# Substitutions in an antibody Fv against a DUF2188 protein

The target is a small DUF2188 domain-containing protein from Microbacteriaceae, and the sequence used here may be just one domain of it.

Target sequence: MSENDVTTRSNRGQWENAVEGRPELSASFSSKQEAVDQGRATADELGSEHIVEDAEPTGAVTDED

The binder is an antibody Fv, made of heavy and light variable domains.

Starting design: VH: QVQLVQSGAEVKKPGSSVKVSCKASGGSSYDGQFSWVRQAPGQGLEWMGWIIPYNGKPNYAQKFQGRVIITADESSNTAYMELNSLKSEDTAVYYCAKEQIVTDGGIIRVLRAVFGIWGQGTMVTVSS VL: DIVLTQTPLSLPVSLGDQASISCRSSQSLVDSNGNTSLHWYLQKPGQSPKLLIYKVSNRASGVPDRFSGSGSGTDFTLKISRVEAEDLGVYFCSQGTHNTLITFGAGTKLELK

Structure prediction before any mutation:
């Protein structure tokens, strides 16, 4: 993980964007799509990469090709 | 796979403006920004700027700041590049491009500034 | 801006030759995390650029293993172990190490002798 990379992942029934090295910029959302969109926008602003861990919050199957 | 289809060739006079469109079809919810890159005849590649349709916020290369306007229509998944005050040296092929997406075991990474998908290019000729 | 200098600008070859193309950066392309954002594209005559190699040494999907990338810091190399006719065209290196500053090398034309 590079500093400022943004990871969108499920966490305790929500979706979070975590920013490597910048915990003050983390955010949580109830909508996966909103988290993905915001995560992409944050990565663009920081000049970093956007990573999505595509697992559902409850462990549902999420592995699409 | 995402496909990028650009608007057709244009012939313009000095001092006028051109607006080129780039429509994305296919792809996934993880698509990155639209970038614009131009190439004058027999020359190399020059990045002009990019935009993410979601927030509509463009970023411009310093050389083009003040002359280029990059916009997007999220509902049609289309980006636009408008270049104003055209000069003969603006004669070029204008490409849109999108960042490469890499998927590995449920991990999806959008590779920053790695252009994996390119439009077919739009020739803009500026002549008197 | 970070300037990328490619050498040679023209590389005449015979089919089956090995080819080596250099890209040198005016500044280190290594970020604070040790990652290097140096990439290679091929533009065949009359076509759009196509991604070959990303992050120094990673081949894009569908790129034959005769293409390899290497280097670190400011000095980078693209090698083709056995040139084929489909490899002819112009090769560009690019970098996107910092924020919104993306630059390309001037290109190296791989052409038949």
């Amino acid at each position: 993980m590079s500093e400022n990379d943004v990871t969108t992942r499920s966490n305790r029934g929500q979706w979070e964007n975590a920013v490597e090295g910048r915990p003050e910029l983390s955010a949580s959302f109830s909508s996966k799509q909103e988290a993905v969109d915001q995560g992409r926008a944050t990565a663009d602003e920081l000049g970093s990469e956007h990573i999505v861990e595509d697992a559902e919050p409850t462990g549902a199957v999420t592995d699409e090709d | 796979q995402v496909q990028l289809v650009q608007s057709g060739a244009e012939v313009k006079k000095p001092g006028s403006s051109v607006k080129v469109s780039c429509k994305a079809s296919g792809g996934s919810s993880y698509d990155g920004q639209f970038s614009w890159v131009r190439q004058a005849p027999g020359q190399g590649l020059e990045w002009m700027g990019w935009i993410i349709p979601y927030n509509g916020k463009p970023n411009y290369a310093q050389k083009f700041q003040g002359r280029v306007i990059i916009t997007a229509d999220e509902s049609s998944n289309t980006a636009y590049m408008e270049l104003n005050s055209l000069k003969s040296e603006d004669t070029a092929v204008y490409y849109c491009a999108k960042e490469q997406i890499v998927t590995d075991g449920g991990i999806i990474r959008v590779l920053r500034a790695v252009f994996g998908i390119w439009g077919q290019g739009t020739m803009v000729t500026v002549s008197s | 801006d970070i300037v990328l200098t490619q050498t040679p600008l023209s590389l005449p070859v015979s089919l089956g030759d090995q080819a080596s193309i250099s890209c040198r950066s005016s500044q280190s392309l290594v970020d604070s995390n040790g990652n290097t954002s140096l990439h290679w594209y091929l533009q065949k005559p009359g076509q759009s650029p196509k991604l070959l190699i990303y992050k120094v040494s990673n081949r894009a999907s569908g790129v034959p293993d005769r293409f390899s990338g290497s280097g670190s810091g400011t000095d980078f190399t693209l090698k083709i172990s056995r040139v084929e006719a489909e490899d002819l065209g112009v090769y560009f290196c690019s970098q996107g190490t910092h924020n919104t500053l993306i630059t390309f090398g001037a290109g190296t034309k791989l052409e038949l002798k």

The site is largely acidic. It spans a target helix from Lys32 to Glu45, a turn at Gly47 and Ser48, a strand from Glu49 to Glu53, and the following Asp54 and Ala55. Ser2, Glu3 and Asp5 adjoin it. Numbering runs sequentially along each chain rather than following an antibody scheme. Binder residues are labelled heavy or light, and unlabelled residues belong to the target.

At the start, heavy CDR-H1 and CDR-H2 lie against the helix. CDR-H3 pairs its backbone with the target's strand, and the light chain reaches the N-terminus and Glu49.

Every structure here is a prediction, and every binding outcome is inferred from those structures without any measurement. Each variant is built on, and compared with, the best design so far, called the reference.

## Heavy S29G and light A60L

With heavy S29G and light A60L together, predicted affinity rises. In CDR-H1, heavy Ser29 only grazes Gln33 and Val36, whereas the glycine makes a backbone hydrogen bond to Gln33. Light position 60, in CDR-L2, has no lasting contact as either residue. A more flexible CDR-H1 may settle better on the helix, but the two effects cannot be separated. Both substitutions enter the reference.

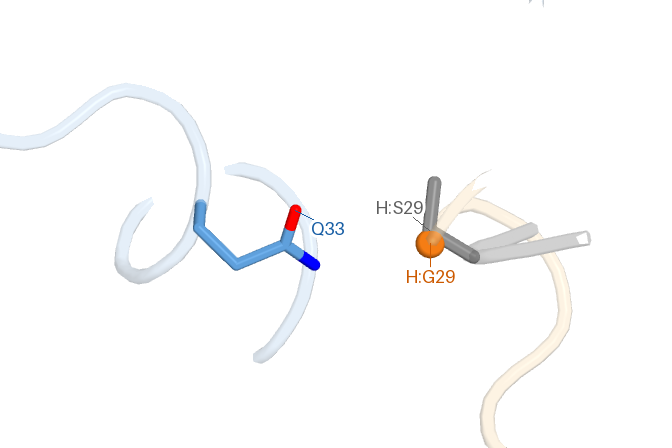
Heavy S29G beside Gln33, with the old side chain gray, the new one orange and target residues blue, as in all close-ups. The close-ups each come from a single predicted structure, whose polar contacts are dashed; only those that persist from model to model count as bonds in the text.

## Heavy T103V

Heavy T103V leaves predicted affinity about the same. Valine swaps threonine's hydroxyl for a methyl group, but neither residue holds a contact with the target from this part of CDR-H3. The reference keeps threonine.

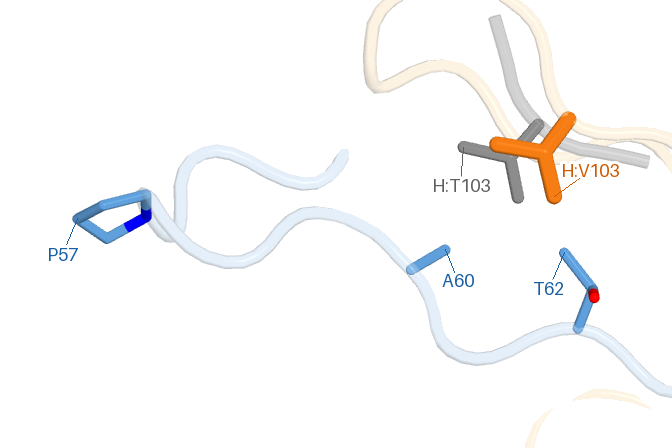
Heavy T103V with the target's Pro57, Ala60 and Thr62.

## Heavy G27S, heavy G29R and light Y54H

The variant combining heavy G27S, heavy G29R and light Y54H is predicted to bind worse. Heavy Arg29 retains the backbone hydrogen bond to Gln33, so that bond does not require glycine, but it puts a positive charge near Lys32. Repulsion is a plausible cause, though unproven. Heavy position 27 in CDR-H1 and light framework position 54 make no persistent contact before or after. All three are dropped.

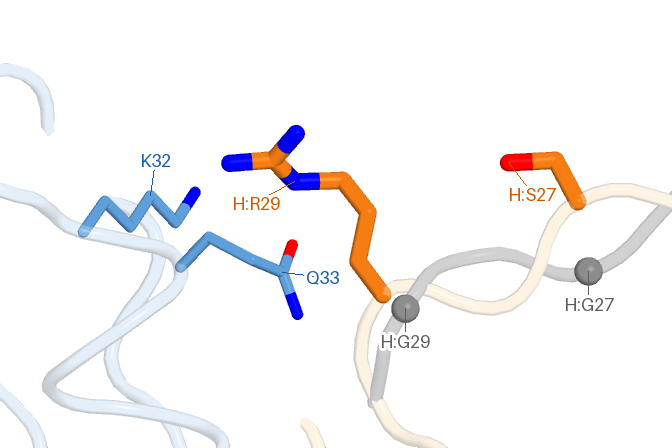
Heavy G29R and G27S with Lys32 and Gln33.

## Heavy I107Q and R109M

Computed binding goes down sharply with heavy I107Q and R109M, and the variant cannot be placed reliably on the target. In the reference's CDR-H3, heavy Ile107 brushes Ile51, Val52 and Glu53, while heavy Arg109 forms salt bridges with Asp5 and Glu49 and rests on Ile51. Methionine cannot pair with those acids, which may explain much of the loss, although glutamine could contribute. Neither is kept.

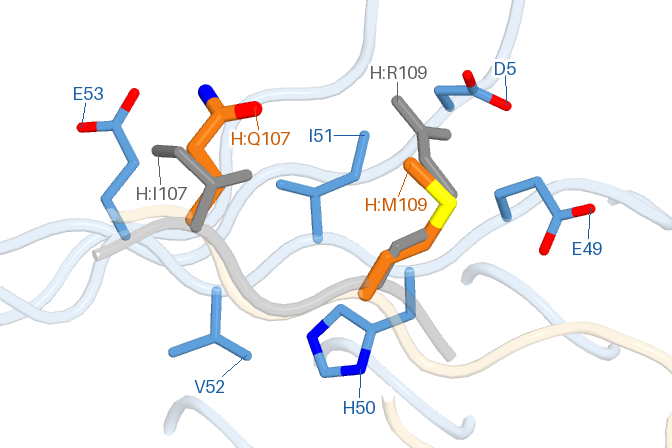
Heavy R109M and I107Q with Asp5 and the stretch from Glu49 to Glu53.

## Heavy V102L

Predicted affinity is essentially unchanged by heavy V102L. The larger leucine, like valine, finds no regular partner on the target from this CDR-H3 position. Valine stays.

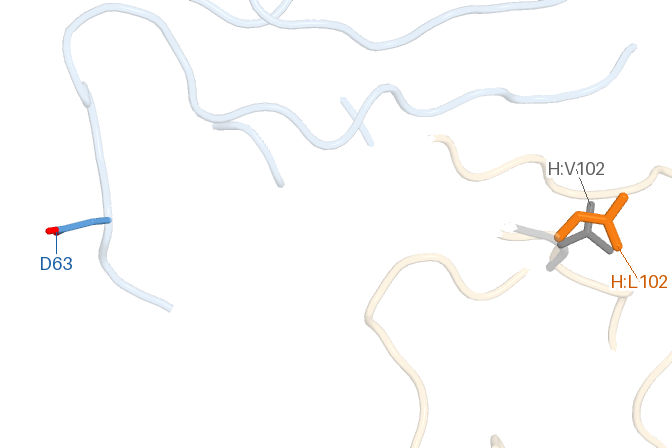
Heavy V102L with the target's Asp63.

## Light R59H

Light R59H is expected to have little effect on affinity. It removes most of a positive charge from CDR-L2, which might matter against an acidic target, but neither side chain engages the site. The reference is unchanged.

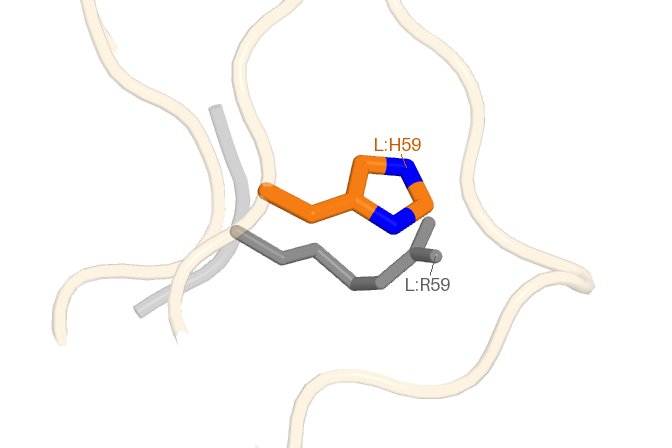
Light R59H, with no target residue near enough to draw.

## Light N99R

Light N99R is expected to enhance affinity. The original asparagine in CDR-L3 makes no sustained contact. Arginine reaches the end of the helix, forms a salt bridge with Asp44, hydrogen-bonds to its backbone, and lies against Asp44, Glu45 and Gly47. A long, positive side chain appears well suited here, where acidic residues and exposed carbonyls cluster. This variant becomes the reference.

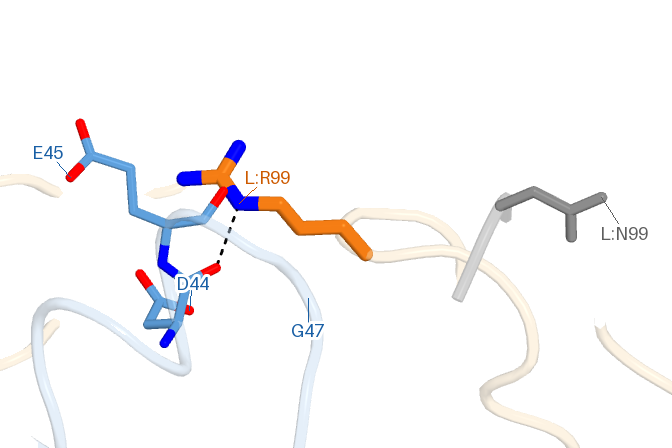
Light N99R with Asp44, Glu45 and Gly47, the old binder laid onto the new pose.

## Heavy G32S

With heavy G32S, computed binding holds about level. The serine in CDR-H1 just reaches Asp37, where glycine had no contact. Heavy Ile108 gains packing on Val52 and light Arg99 a salt bridge with Glu45, but heavy Tyr30 loses its contacts with Lys32 and Val36. These shifts may cancel, and glycine is retained.

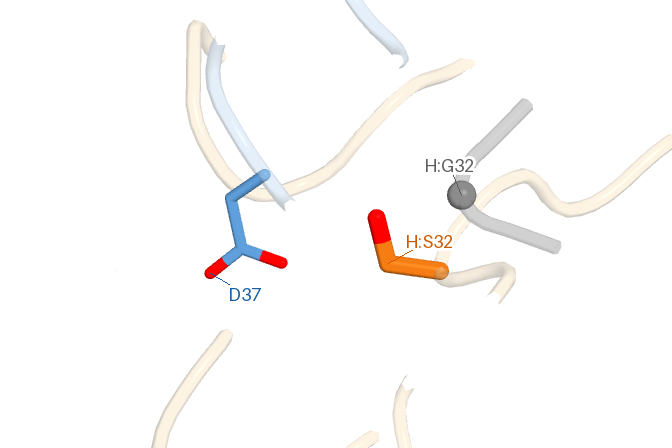
Heavy G32S beside Asp37.

## Heavy Q33T, I52N and R112S

Predicted affinity is higher with heavy Q33T, I52N and R112S. In CDR-H1, heavy Gln33 lay against Arg40, while threonine touches and hydrogen-bonds to Asp44. In CDR-H2, heavy Ile52 covered Arg40 and Asp44, while asparagine gives Asp44 another hydrogen bond. In CDR-H3, heavy Ser112 keeps arginine's bond to the Gly47 backbone and its contact with Ser48, but no longer packs against Gly47.

The variant comes out ahead even though heavy Trp50 loses its hydrogen bond to Asp44 and heavy Tyr30 loses those to Lys32 and Asp54. Small polar donors probably suit the Asp44 carboxylate, but no single substitution can be credited. All three carry forward.

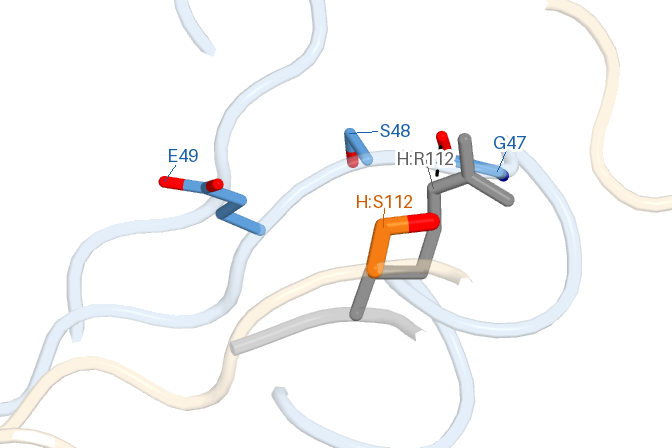
Heavy R112S with Gly47, Ser48 and Glu49.

## Heavy Q100L

Heavy Q100L is predicted to bind about as well as the reference. Neither residue at this CDR-H3 position contacts the target consistently. Heavy Arg109 lets go of Glu49 and heavy Val110 stops packing on His50, which suggests that these contacts can loosen at little cost. Glutamine remains.

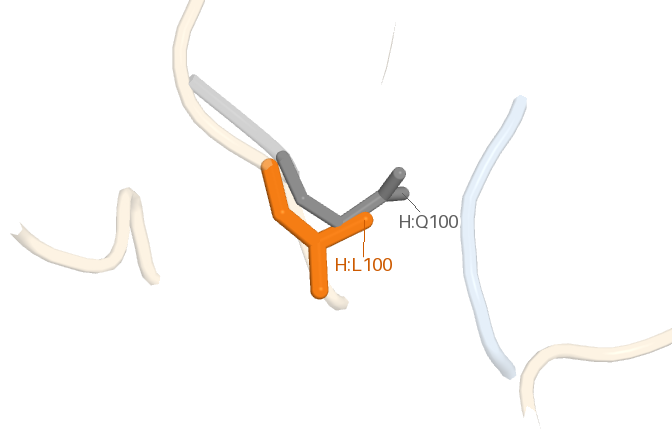
Heavy Q100L, with the old binder laid onto the new pose and no target residue within drawing range.

## Heavy Y30S

Predicted affinity falls steeply with heavy Y30S. The tyrosine ring in CDR-H1 covers Val36 and Val52, a hydrophobic patch between helix and strand. Serine leaves that patch and merely skims Arg40. The bond from heavy Gly29 to Gln33 and the salt bridge from heavy Glu99 to Arg40 also disappear, so the ring seems to anchor its surroundings. Tyrosine stays.

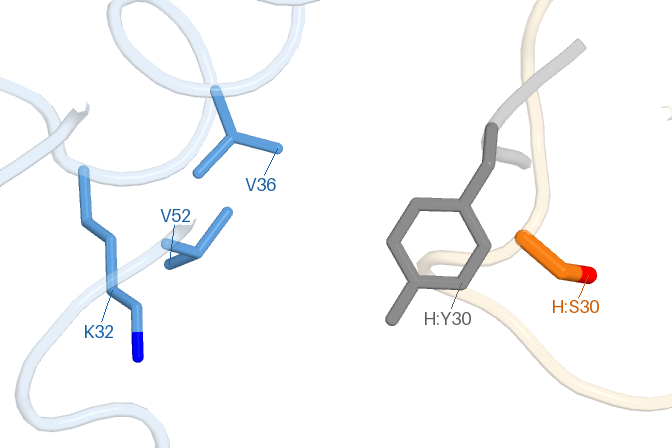
Heavy Y30S with Lys32, Val36 and Val52.

## Heavy W50H

Heavy W50H is expected to reduce affinity. Tryptophan in CDR-H2 rests against Asp44, a contact the smaller histidine does not maintain. Light Arg99 also loses its salt bridge to Asp44, and heavy Ser112 its bond to Gly47. New contacts, including a salt bridge from heavy Lys57 to Glu45, do not compensate. The large ring may support the arrangement around Asp44, and the reference keeps it.

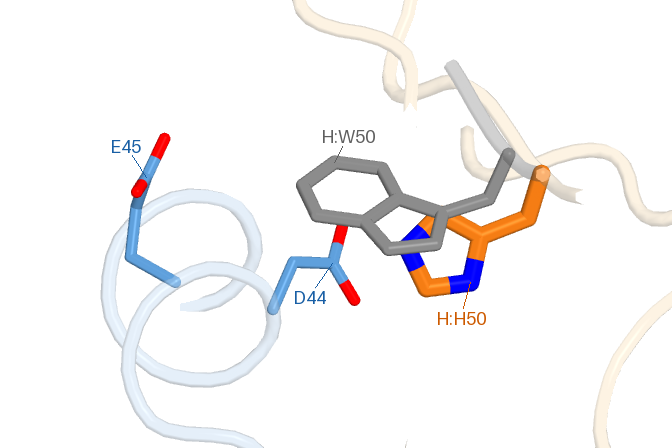
Heavy W50H with Asp44 and Glu45.

## Heavy N52W

The heavy N52W variant is predicted to bind much worse. Tryptophan trades asparagine's hydrogen bond to Asp44 for packing on Asp37, Arg40 and Ala41. The pose shifts, and heavy Thr33 and Trp50 both lose touch with Asp44. Since isoleucine and asparagine were both accommodated here, the ring is probably too bulky. It is not adopted.

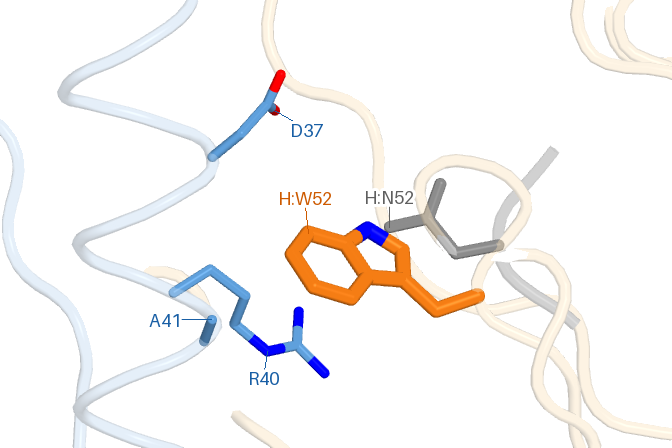
Heavy N52W with Asp37, Arg40 and Ala41, the old binder laid onto the new pose.

## Heavy G106N

Computed binding goes up with heavy G106N. Both glycine and asparagine make the same backbone-to-backbone hydrogen bond from CDR-H3 to Asp54. Heavy Lys57 gains a salt bridge with Glu45, but that also appeared with heavy W50H, so the contacts do not clearly explain the gain. Asparagine may steady the loop by restricting its backbone. It joins the reference.

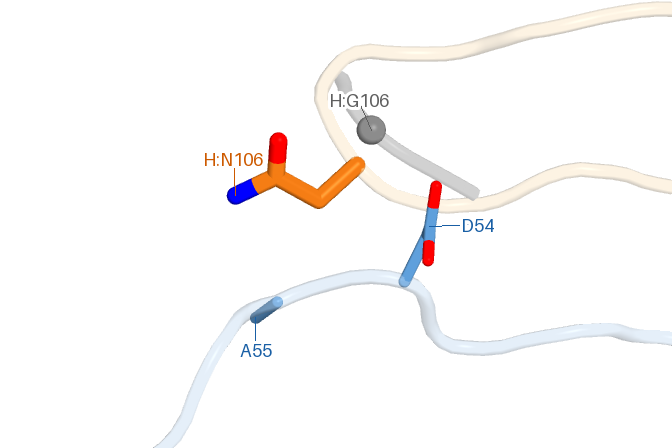
Heavy G106N with Asp54 and Ala55.

## Heavy N106R, R109K and S112H

Together, heavy N106R, R109K and S112H lower predicted affinity. Heavy Arg106 keeps the backbone bond to Asp54 and adds contact with Ala55. Heavy His112 keeps the bond to Gly47 and spreads over Gly47, Ser48 and Glu49. Heavy Lys109 still lies on Ile51 but makes neither of arginine's salt bridges to Asp5 and Glu49, and light Arg99 moves from Asp44 toward Glu45. The lost charge pairs are a likely cause, though the substitutions are not tested apart. None is retained.

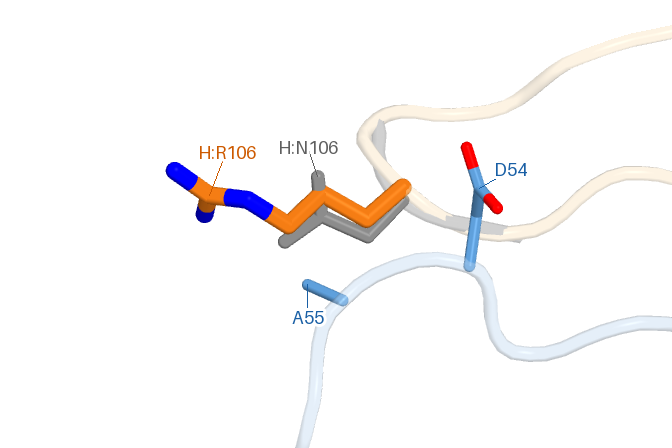
Heavy N106R with Asp54 and Ala55.

## Heavy P58A

Heavy P58A brings a large fall in predicted affinity. Neither residue contacts the target from this CDR-H2 position, yet heavy Thr33 loses its hydrogen bond to Asp44. That alone hardly explains so large an effect. Proline's rigidity may hold the loop in shape, and it stays in the reference.

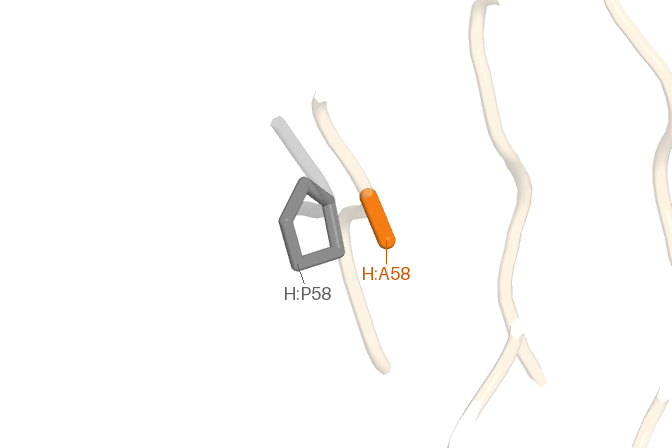
Heavy P58A, with no target residue close enough to show.

## Heavy Y54A, I107F and I108L

Predicted affinity is lower with heavy Y54A, I107F and I108L. In CDR-H2, alanine keeps tyrosine's contact with Asp37 but loses Gln38. In CDR-H3, heavy Phe107 adds Ile51 to the existing contact with Glu53, and heavy Leu108 preserves the backbone bond to Val52 while reaching Ala55. Elsewhere, heavy Asp31 gains a salt bridge with Arg40 and heavy Lys57 loses its own with Glu45. Reduced helix coverage, or the loss of two strand-favoring isoleucines, could outweigh the additions. The set is discarded.

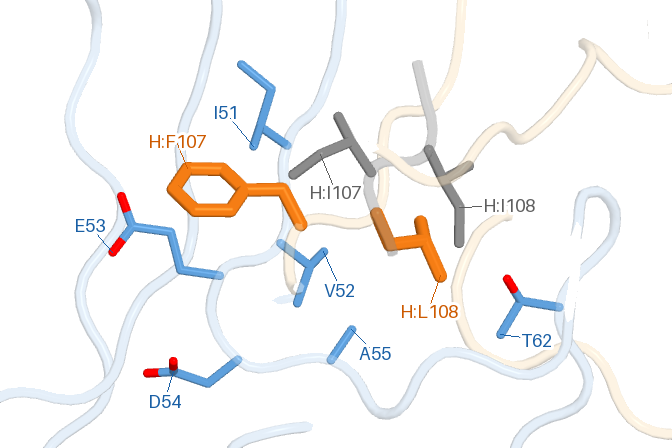
Heavy I108L and I107F with Ile51 through Ala55, and Thr62.

## Heavy Y30D, heavy R109E and light R99N

With heavy Y30D, heavy R109E and light R99N, computed binding goes far down, and no trustworthy pose emerges. In the reference, heavy Tyr30 covers Val36 and Val52 and bonds to Asp54, heavy Arg109 pairs with Asp5 and Glu49, and light Arg99 pairs with Asp44. Removing the ring and both positive charges while adding two acids plausibly repels this surface, though the individual shares are unknown. The reference stands.

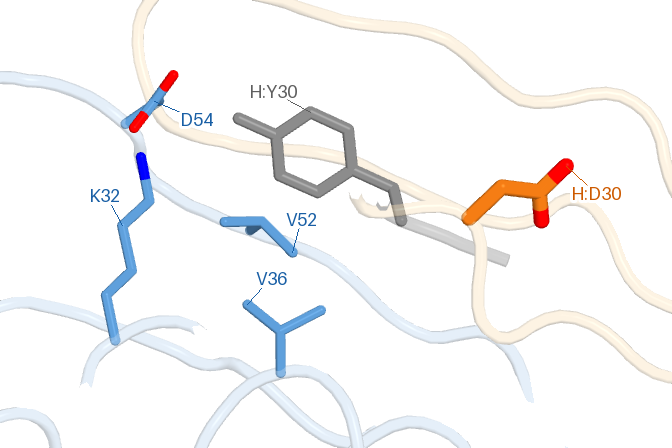
Heavy Y30D with Lys32, Val36, Val52 and Asp54, the variant laid onto the earlier design's pose.

## The resulting design

The best design carries heavy S29G, Q33T, I52N, G106N and R112S, with light A60L and N99R. Its predicted affinity is much higher than that of the start, and its interface is modelled with confidence.

Final sequence: VH: QVQLVQSGAEVKKPGSSVKVSCKASGGSGYDGTFSWVRQAPGQGLEWMGWINPYNGKPNYAQKFQGRVIITADESSNTAYMELNSLKSEDTAVYYCAKEQIVTDGNIIRVLSAVFGIWGQGTMVTVSS VL: DIVLTQTPLSLPVSLGDQASISCRSSQSLVDSNGNTSLHWYLQKPGQSPKLLIYKVSNRLSGVPDRFSGSGSGTDFTLKISRVEAEDLGVYFCSQGTHRTLITFGAGTKLELK

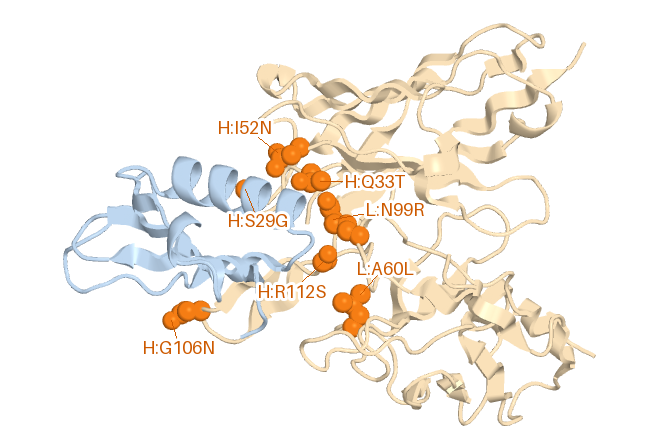
The whole final complex, with the target pale blue, the binder pale orange and side chains that differ from the start as orange spheres.

## What this target wants from a binder

The predictions favor a large aromatic side chain at heavy position 30, covering Val36 and Val52. Around Asp44 they favor small hydrogen-bond donors at heavy 33 and 52, tryptophan at heavy 50 and arginine at light 99. Proline at heavy 58 appears to support the interface indirectly.

Along the strand, the favored designs pair the backbones of heavy 106, 108 and 110 with Asp54, Val52 and His50, with asparagine preferred to glycine at heavy 106. They keep arginine at heavy 109 facing Asp5 and Glu49, although its replacements were only tested alongside other substitutions.

The predictions argue against bulk at heavy 52, smaller residues at heavy 30 or 50, and loss of proline at heavy 58. More tentatively, they disfavor positive charge near Lys32 and added acids facing the acidic patches. The substitutions tried at heavy 32, 100, 102 and 103 and light 59 make little predicted difference.